User: The target is acylphosphatase from Roseibium sp. The binder covers a patch where greasy helix and strand side chains meet, with acidic groups close by. What does a nanobody (VHH) need in order to sit well there? Here are the two chains, each numbered sequentially from its first residue.
Target: MSEITTVHVVVEGRVQGVGYRGWCADAAVERRLSGWVRNLKSGAVEAIFSGPSDTVSDMLEHLWRGPAFARVRAVKPTPSDKVLTGEFEIRESA
Starting binder: QVQLVESGGGLVQVGGSLRLSCVVSGSDLSGYFVGWYRQAPGKRREMVADIFGETLLLYAGSVKGRFTISRDNAKKTSYLQMNNVKPEDTGVYYCRLVGPGVYWGQGTQVTVSS

Modelled complex:
């Protein structure tokens, strides 16, 4: 079984107002990942994912796709020492 | 257009070392995720190691501590250093580039013998 890994990520592009957060949450739930997603004032989408490292890897790659009207220009992950558990959430915009 | 060419595969004895290289043409590596996957006989292709951006490295548990992934953006090259190889490391190794598009190399065979 892969180690539990937590990754913080910022997604840039046309990613707000296009259903990105909901799409992201659905993808994370399908993968049984913990964490959350939210919009940032900058126009970016911010997320954290916790789960097996191979599953987190797959999710990070999936973020490039986005929903139909999204235009993802960058996916910028960084490691996090947190371990999140429980259901994946959509959080308040920041 | 974007092409990935792996090299450095071959026969290696148990406990030995081997370095794989993946040269990318037709694209800049900057901003892309770069990875190595492998497929053993009778098994599905599995992740071995990934570099996400510049600082996030993830390894499969079976290779952690033995394999090291690295990249040289100026040479448009990714490396997989394989140390202390085991029989279960035998397989075809593929490099992968992920960003706005997803690209795979043709693979290079690694065979671990006793």
């Amino acid at each position: 079984m892969s180690e539990i890994t937590t990754v913080h990520v910022v997604v840039e592009g046309r990613v707000q107002g296009v259903g990105y957060r909901g799409w992201c949450a659905d993808a994370a739930v399908e993968r049984r990942l913990s964490g959350w997603v939210r919009n940032l004032k900058s126009g970016a989408v911010e997320a954290i994912f916790s789960g097996p490292s191979d599953t987190v890897s797959d999710m990070l790659e999936h973020l490039w796709r986005g929903p139909a009207f999204a235009r993802v220009r960058a996916v910028k992950p960084t490691p996090s020492d947190k371990v999140l558990t429980g259901e994946f959430e959509i959080r308040e915009s920041a | 257009q974007v092409q990935l060419v792996e090299s450095g595969g071959g026969l290696v004895q148990v406990g030995g070392s081997l370095r794989l290289s993946c040269v990318v043409s037709g694209s800049d590596l900057s901003g892309y995720f770069v990875g190595w996957y492998r497929q053993a006989p009778g098994k599905r292709r599995e992740m071995v190691a990934d570099i996400f951006g510049e600082t996030l490295l993830l390894y499969a548990g079976s290779v952690k501590g033995r394999f090291t992934i690295s990249r040289d953006n100026a040479k448009k090259t990714s490396y997989l250093q394989m140390n202390n190889v085991k029989p279960e490391d035998t397989g075809v190794y593929y490099c992968r580039l992920v960003g706005p598009g997803v690209y795979w190399g043709q693979g290079t065979q690694v065979t671990v013998s006793s």

Advisor: The target's greasy centre is L60 and W64 on a helix, with V75 and P77 on a strand. The binder's F33, in CDR1, covers all four and also touches target E61. From CDR2, F52 lies on target S57, L60 and P77, while L56 reaches V7, P77 and P79. From CDR3, V98 and P100 cover W64, and R96 forms a salt bridge with E61. Binder K64 pairs with target E3 at the edge. One awkward feature is binder D50, an acid close to the acidic E61. All of this is computed, not measured: a structure prediction model builds each interface, and the effect on binding is judged from how it scores that interface.

User: Start with T55, in CDR2 near the strand prolines. Is predicted binding impaired by T55D?

Advisor: No, it's preserved: the prediction is about level, and the running best stays as it was. T55 lightly touches target P77, T78 and P79; D55 rests on P79 alone. The new charge finds no partner among the contacts, which may be why it brings no gain.

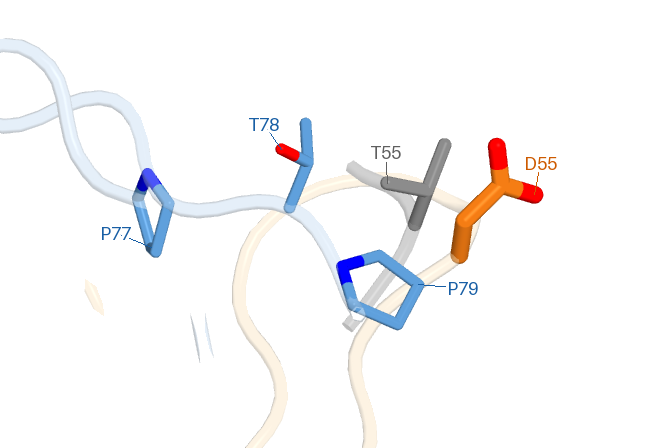
T55D in close-up, old side chain gray, new one orange, and target residues P77, T78 and P79 blue. Each close-up shows one of several predicted models, with close polar atoms joined by dashes; the text goes by what most predictions agree on, which may be fewer bonds.

User: Next is L58E, also in CDR2, where the leucine sits against target S57. How does predicted binding shift, if at all?

Advisor: It shifts sharply downward, and L58 is kept. The leucine gives a greasy contact with S57. With E58 the model settles on no trustworthy pose, so the new contacts can't be read. A likely reason is charge: an acid replaces a greasy side chain on a surface that already carries the acids D54 and E61.

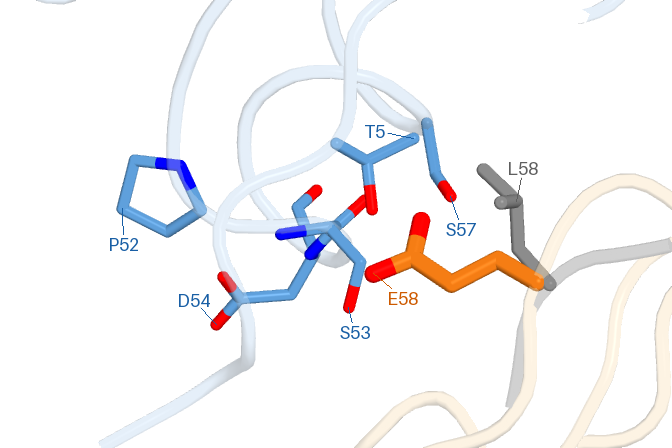
L58E, with the variant laid onto the earlier design's pose, near target T5, P52, S53, D54 and S57.

User: G99 is in CDR3, just brushing target W64. Is the G99L variant predicted to bind the target worse?

Advisor: Yes, worse, so the glycine stays. L99 makes no lasting contact of its own. Around it, the binder's Y32 moves onto W64, M47 onto S53 and V102 onto E61, and D50 is no longer close to E61. Those changes look favorable, so they don't explain the drop; the leucine's added bulk may simply fit poorly here.

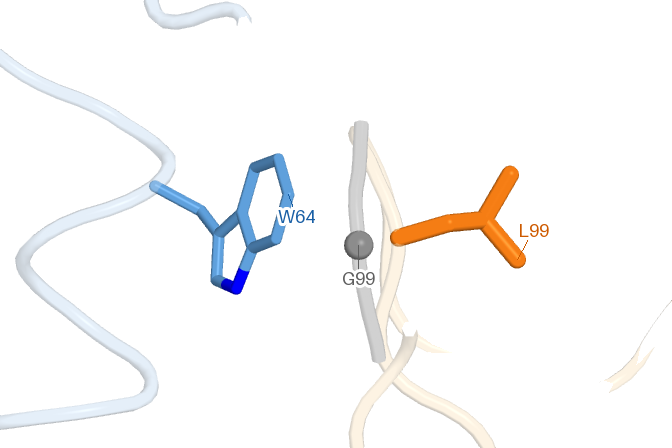
G99L in close-up beside target W64.

User: Y59 is at the end of CDR2, near target S53. Is predicted binding impaired by Y59L?

Advisor: No, it's preserved, at about the same level, and the running best is unchanged. Both side chains only graze S53, but the modelled pose moves. Binder Y37 gains a hydrogen bond to S57, M47 reaches S53 and F52 reaches K76. Against that, F33 loses E61 and W64, while D50 moves away from E61. Gains and losses may roughly cancel.

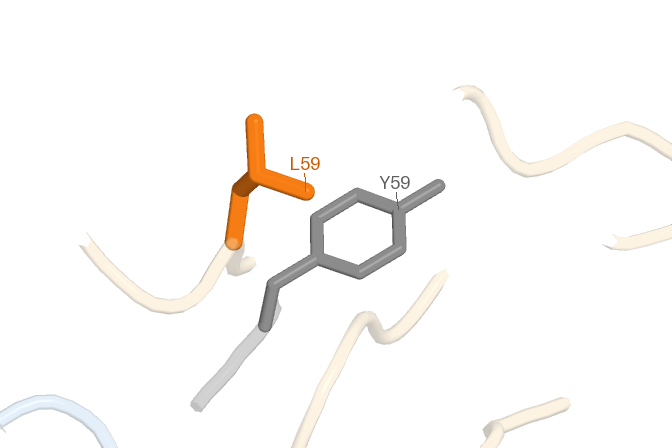
Y59L in close-up, with no target residue near enough to be drawn.

User: Now L56A, which trims the CDR2 leucine lying across target V7, P77 and P79. How does predicted binding shift, if at all?

Advisor: It shifts upward, and L56A is carried forward. That is surprising from the local contacts, since A56 only grazes P79. The whole pose moves, though: T55 settles on P79, M47 on S53 and F52 on K76, and D50 is no longer close to E61. F33 gives up E61 and W64. The smaller side chain may let the rest of the binder settle better.

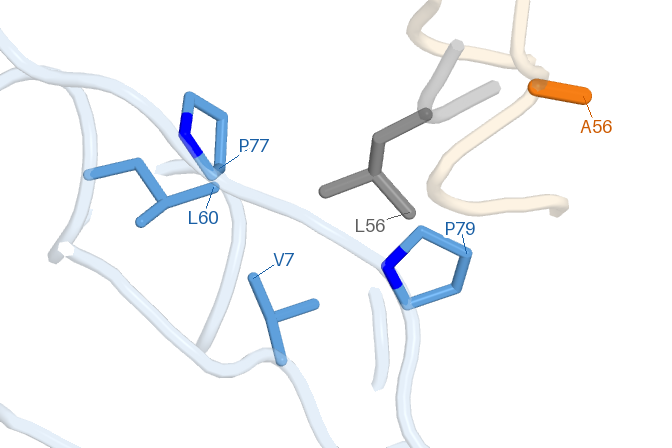
L56A in close-up with target V7, L60, P77 and P79.

User: With A56 in place, F52 in CDR2 lies on target K76 and P77. Is the F52P variant predicted to bind worse?

Advisor: No, better, and F52P joins L56A in the running best. P52 rests on L60 and P77, so a smaller nonpolar side chain still meets a greasy surface. F33 regains E61 and W64, and Y37 gains a hydrogen bond to E61. T55 loses P79, and L57 loses P77 and T78. The compact proline may leave F33 more room over the helix.

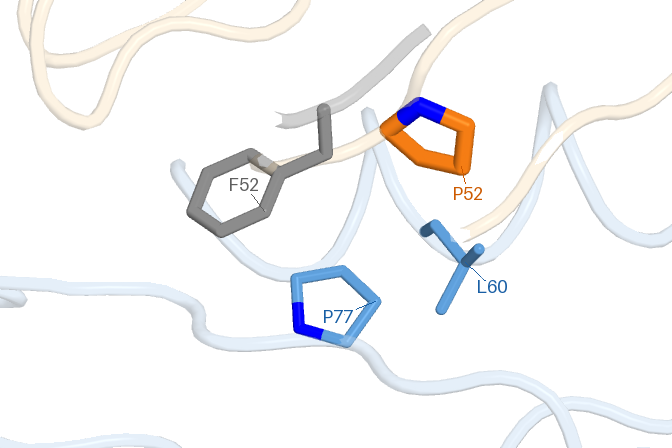
F52P, with the old binder laid onto the new pose, near target L60 and P77.

User: D50, in CDR2, hydrogen-bonds to target S57 but lies close to E61, acid near acid. Is predicted binding impaired by D50H?

Advisor: Yes, impaired, so D50 stays. H50 keeps the hydrogen bond to S57 and lies against E61 without the clash of like charges, and M47 adds a contact with S57. On paper that looks like an improvement, so the contacts don't explain the loss.

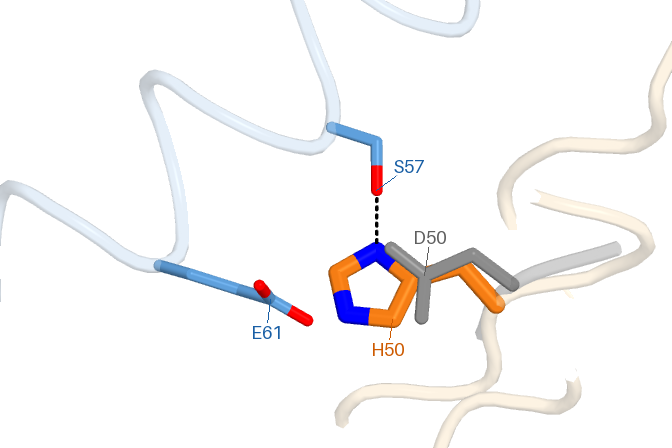
D50H in close-up with target S57 and E61.

User: F33, in CDR1, spans target L60, E61, W64, V75 and P77. How does predicted binding shift, if at all, with F33I?

Advisor: It shifts far downward, and F33 is kept. I33 touches only L60, leaving E61, W64, V75 and P77 uncovered by this residue. Y37's hydrogen bond to E61 goes too, and so does the closeness of D50 to E61. Isoleucine is greasy but smaller and not aromatic, and it probably can't span the patch as phenylalanine does.

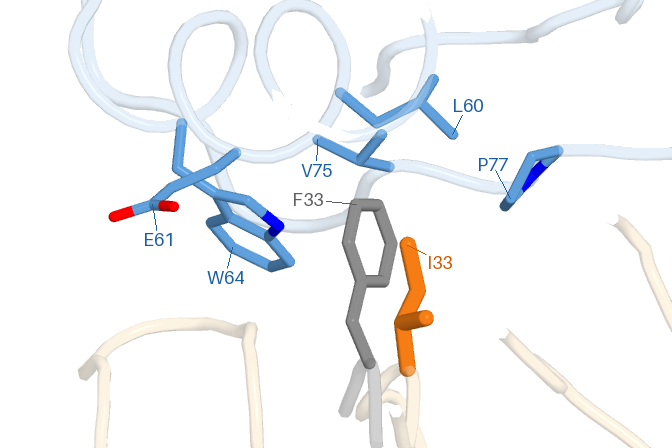
F33I in close-up with target L60, E61, W64, V75 and P77.

User: Back to T55, against the improved background. Is the T55S variant predicted to bind the target worse?

Advisor: Yes, worse, and the threonine remains. S55 grazes the same three residues, P77, T78 and P79, so the listed contacts show no difference. Serine keeps the hydroxyl but is slightly smaller, and that lost bulk is a possible cause.

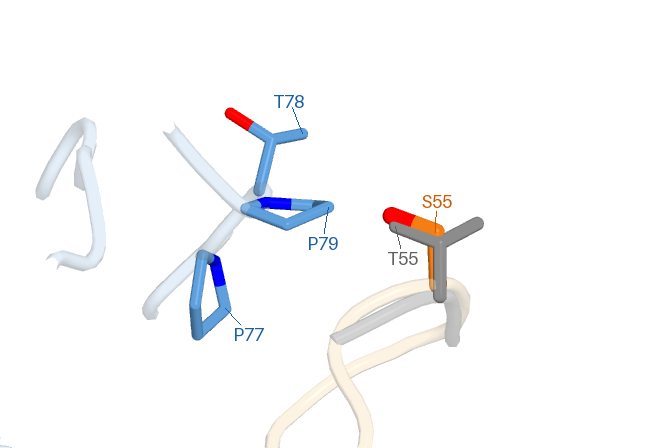
T55S in close-up with target P77, T78 and P79.

User: And with no side chain there at all: is predicted binding impaired by T55G?

Advisor: Yes, severely, so T55 stays. G55 grazes only P79, and the neighboring L58 loses its contact with target V56. Size offers a consistent reading: aspartate, close to threonine in bulk, held level in the original background, serine did worse, and glycine does far worse.

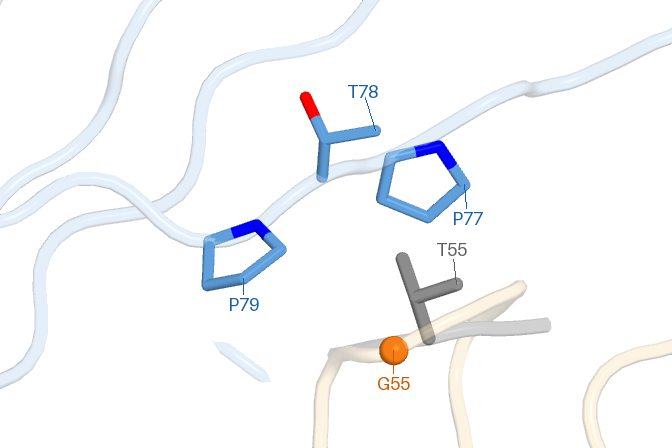
T55G in close-up with target P77, T78 and P79.

User: P100, in CDR3, sits on target W64. How does predicted binding shift, if at all, with P100M?

Advisor: It shifts far downward, and the proline is kept. M100 still covers W64, so the direct contact survives. The only listed loss is L58's contact with V56, which seems too little to account for so large a fall. The contacts leave this one largely unexplained.

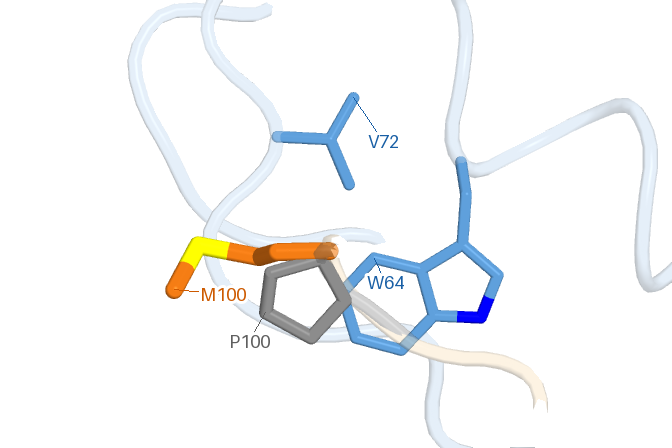
P100M in close-up with target W64 and V72.

User: R96, in CDR3, pairs with target E61 and also lies against it. Is the R96K variant predicted to bind worse?

Advisor: No, better, and R96K is carried forward with L56A and F52P. K96 keeps the salt bridge but no longer lies along E61. F33 and Y37 also let go of E61, and D50 is no longer crowded against it. Keeping the positive charge fits the acidic partner, and relief of the D50 repulsion may help, though the lost contacts make the gain hard to pin down.

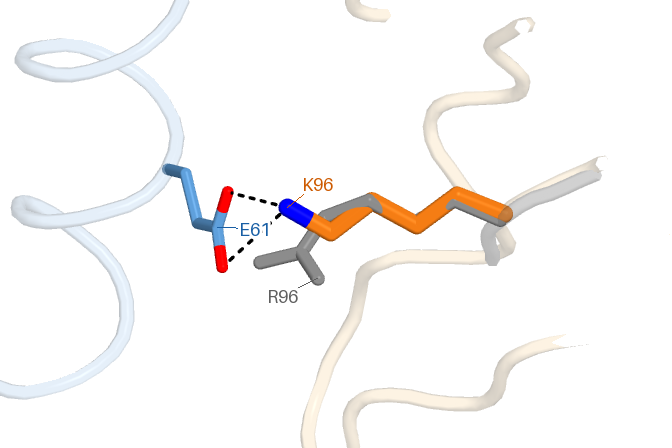
R96K in close-up with target E61.

User: V98, in CDR3, covers target E61 and W64. Is predicted binding impaired by V98H?

Advisor: Yes, impaired, so V98 stays. H98 gains a hydrogen bond to E61 and still lies against it, and the backbone of Y59 picks up a hydrogen bond to S53. But contact with W64 is lost. The polar ring seems to be a poor trade for valine's greasy cover of the tryptophan.

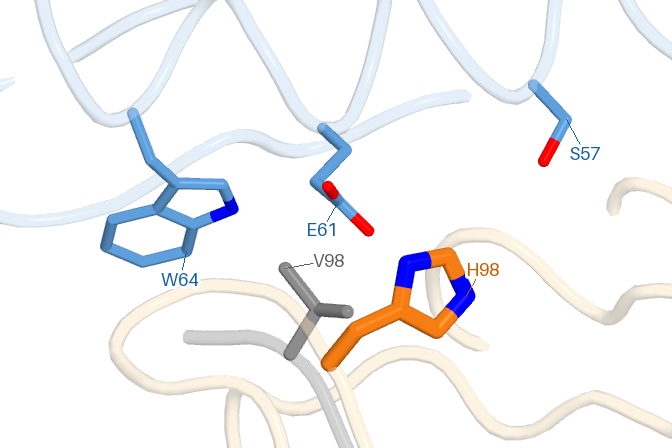
V98H in close-up with target S57, E61 and W64.

User: G99 again, this time with a smaller branched side chain. How does predicted binding shift, if at all, with G99V?

Advisor: It shifts downward, and the glycine is kept. V99 holds no steady contact. Y32 moves onto W64, F33 onto E61 and A56 onto P77, but F33 loses W64, V75 and P77, the heart of its greasy footprint. As with leucine, added bulk at this position appears unwelcome.

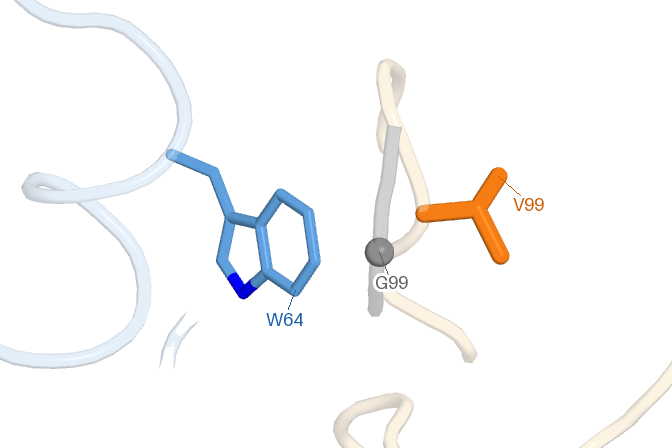
G99V in close-up beside target W64.

User: V102, late in CDR3, grazes target E61. Is the V102I variant predicted to bind the target worse?

Advisor: No, about equally, so the running best keeps its valine. I102 rests more firmly on E61, D50 gains contact with S57, and the Y59 backbone hydrogen-bonds to S53. None of this lifts the prediction, perhaps because a greasy side chain gains little from an acid.

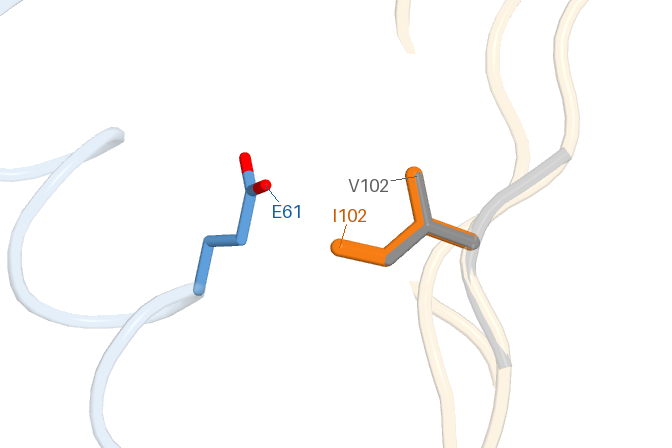
V102I in close-up with target E61.

User: What if that side chain is removed? Is predicted binding impaired by V102G?

Advisor: Yes, impaired, and V102 stays. G102 has no lasting contact with the target. F33 and Y37 regain E61, the latter through a hydrogen bond, but D50 is again close to that acid. Losing the side chain's bulk, along with the returning repulsion, may explain the drop.

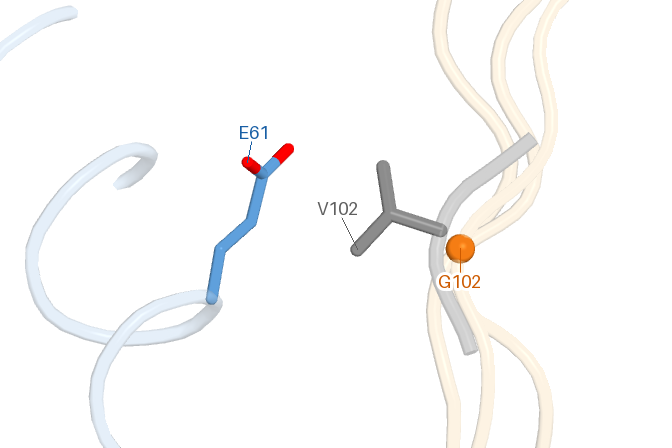
V102G in close-up with target E61.

User: P52, the earlier replacement in CDR2, now rests on target L60. How does predicted binding shift, if at all, with P52I?

Advisor: It shifts downward, so P52 is kept. I52 covers L60 and adds P77, so it has more contact yet a poorer prediction. The contacts don't explain that, but the original phenylalanine also ranked below proline, so extra bulk may be the common problem.

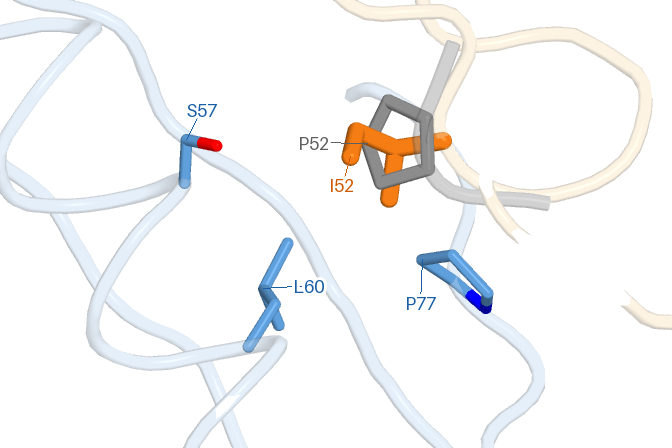
P52I in close-up with target S57, L60 and P77.

User: Which design is the overall best, then?

Advisor: It is the starting binder with L56A, F52P and R96K, predicted to bind far better than the start, with a confident modelled interface.
Final binder: QVQLVESGGGLVQVGGSLRLSCVVSGSDLSGYFVGWYRQAPGKRREMVADIPGETALLYAGSVKGRFTISRDNAKKTSYLQMNNVKPEDTGVYYCKLVGPGVYWGQGTQVTVSS

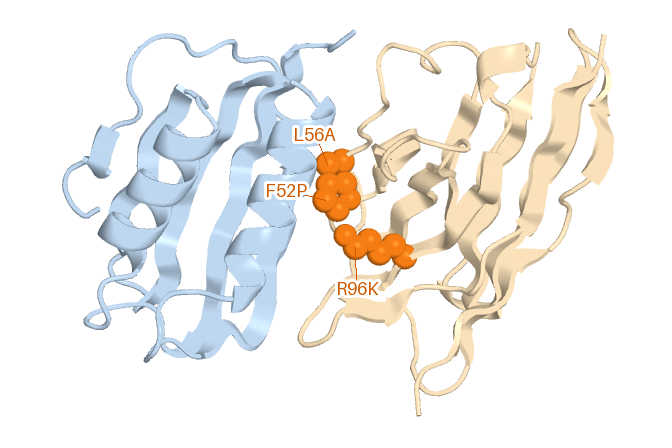
The whole final complex, target pale blue and binder pale orange, with the side chains that differ from the start as orange spheres.

User: So what does this target want from a binder?

Advisor: The predictions favor a large aromatic at 33, spread over target L60, W64, V75 and P77. They favor greasy cover of W64 from V98, and proline at 100, where methionine fares far worse despite touching the same tryptophan. Position 96 wants a positive charge facing E61, with lysine preferred to arginine.

In CDR2, small or compact side chains do best at two positions: alanine over leucine at 56, and proline over phenylalanine or isoleucine at 52. Position 55 still needs some bulk near the strand prolines, so avoid serine and especially glycine. Keep 58 greasy; glutamate there is strongly disfavored. D50 is worth keeping despite its acidic neighbor, since histidine does worse, for reasons the contacts don't show.

In CDR3, leave 99 as glycine, and keep a branched greasy side chain at 102, where valine and isoleucine are about equal. K64, paired with target E3, and M47, on S53 and D54, are part of the final interface but were never varied, so their importance is untested. The broader lesson is that more contact isn't always better: several substitutions add contacts and still lose ground in the predictions.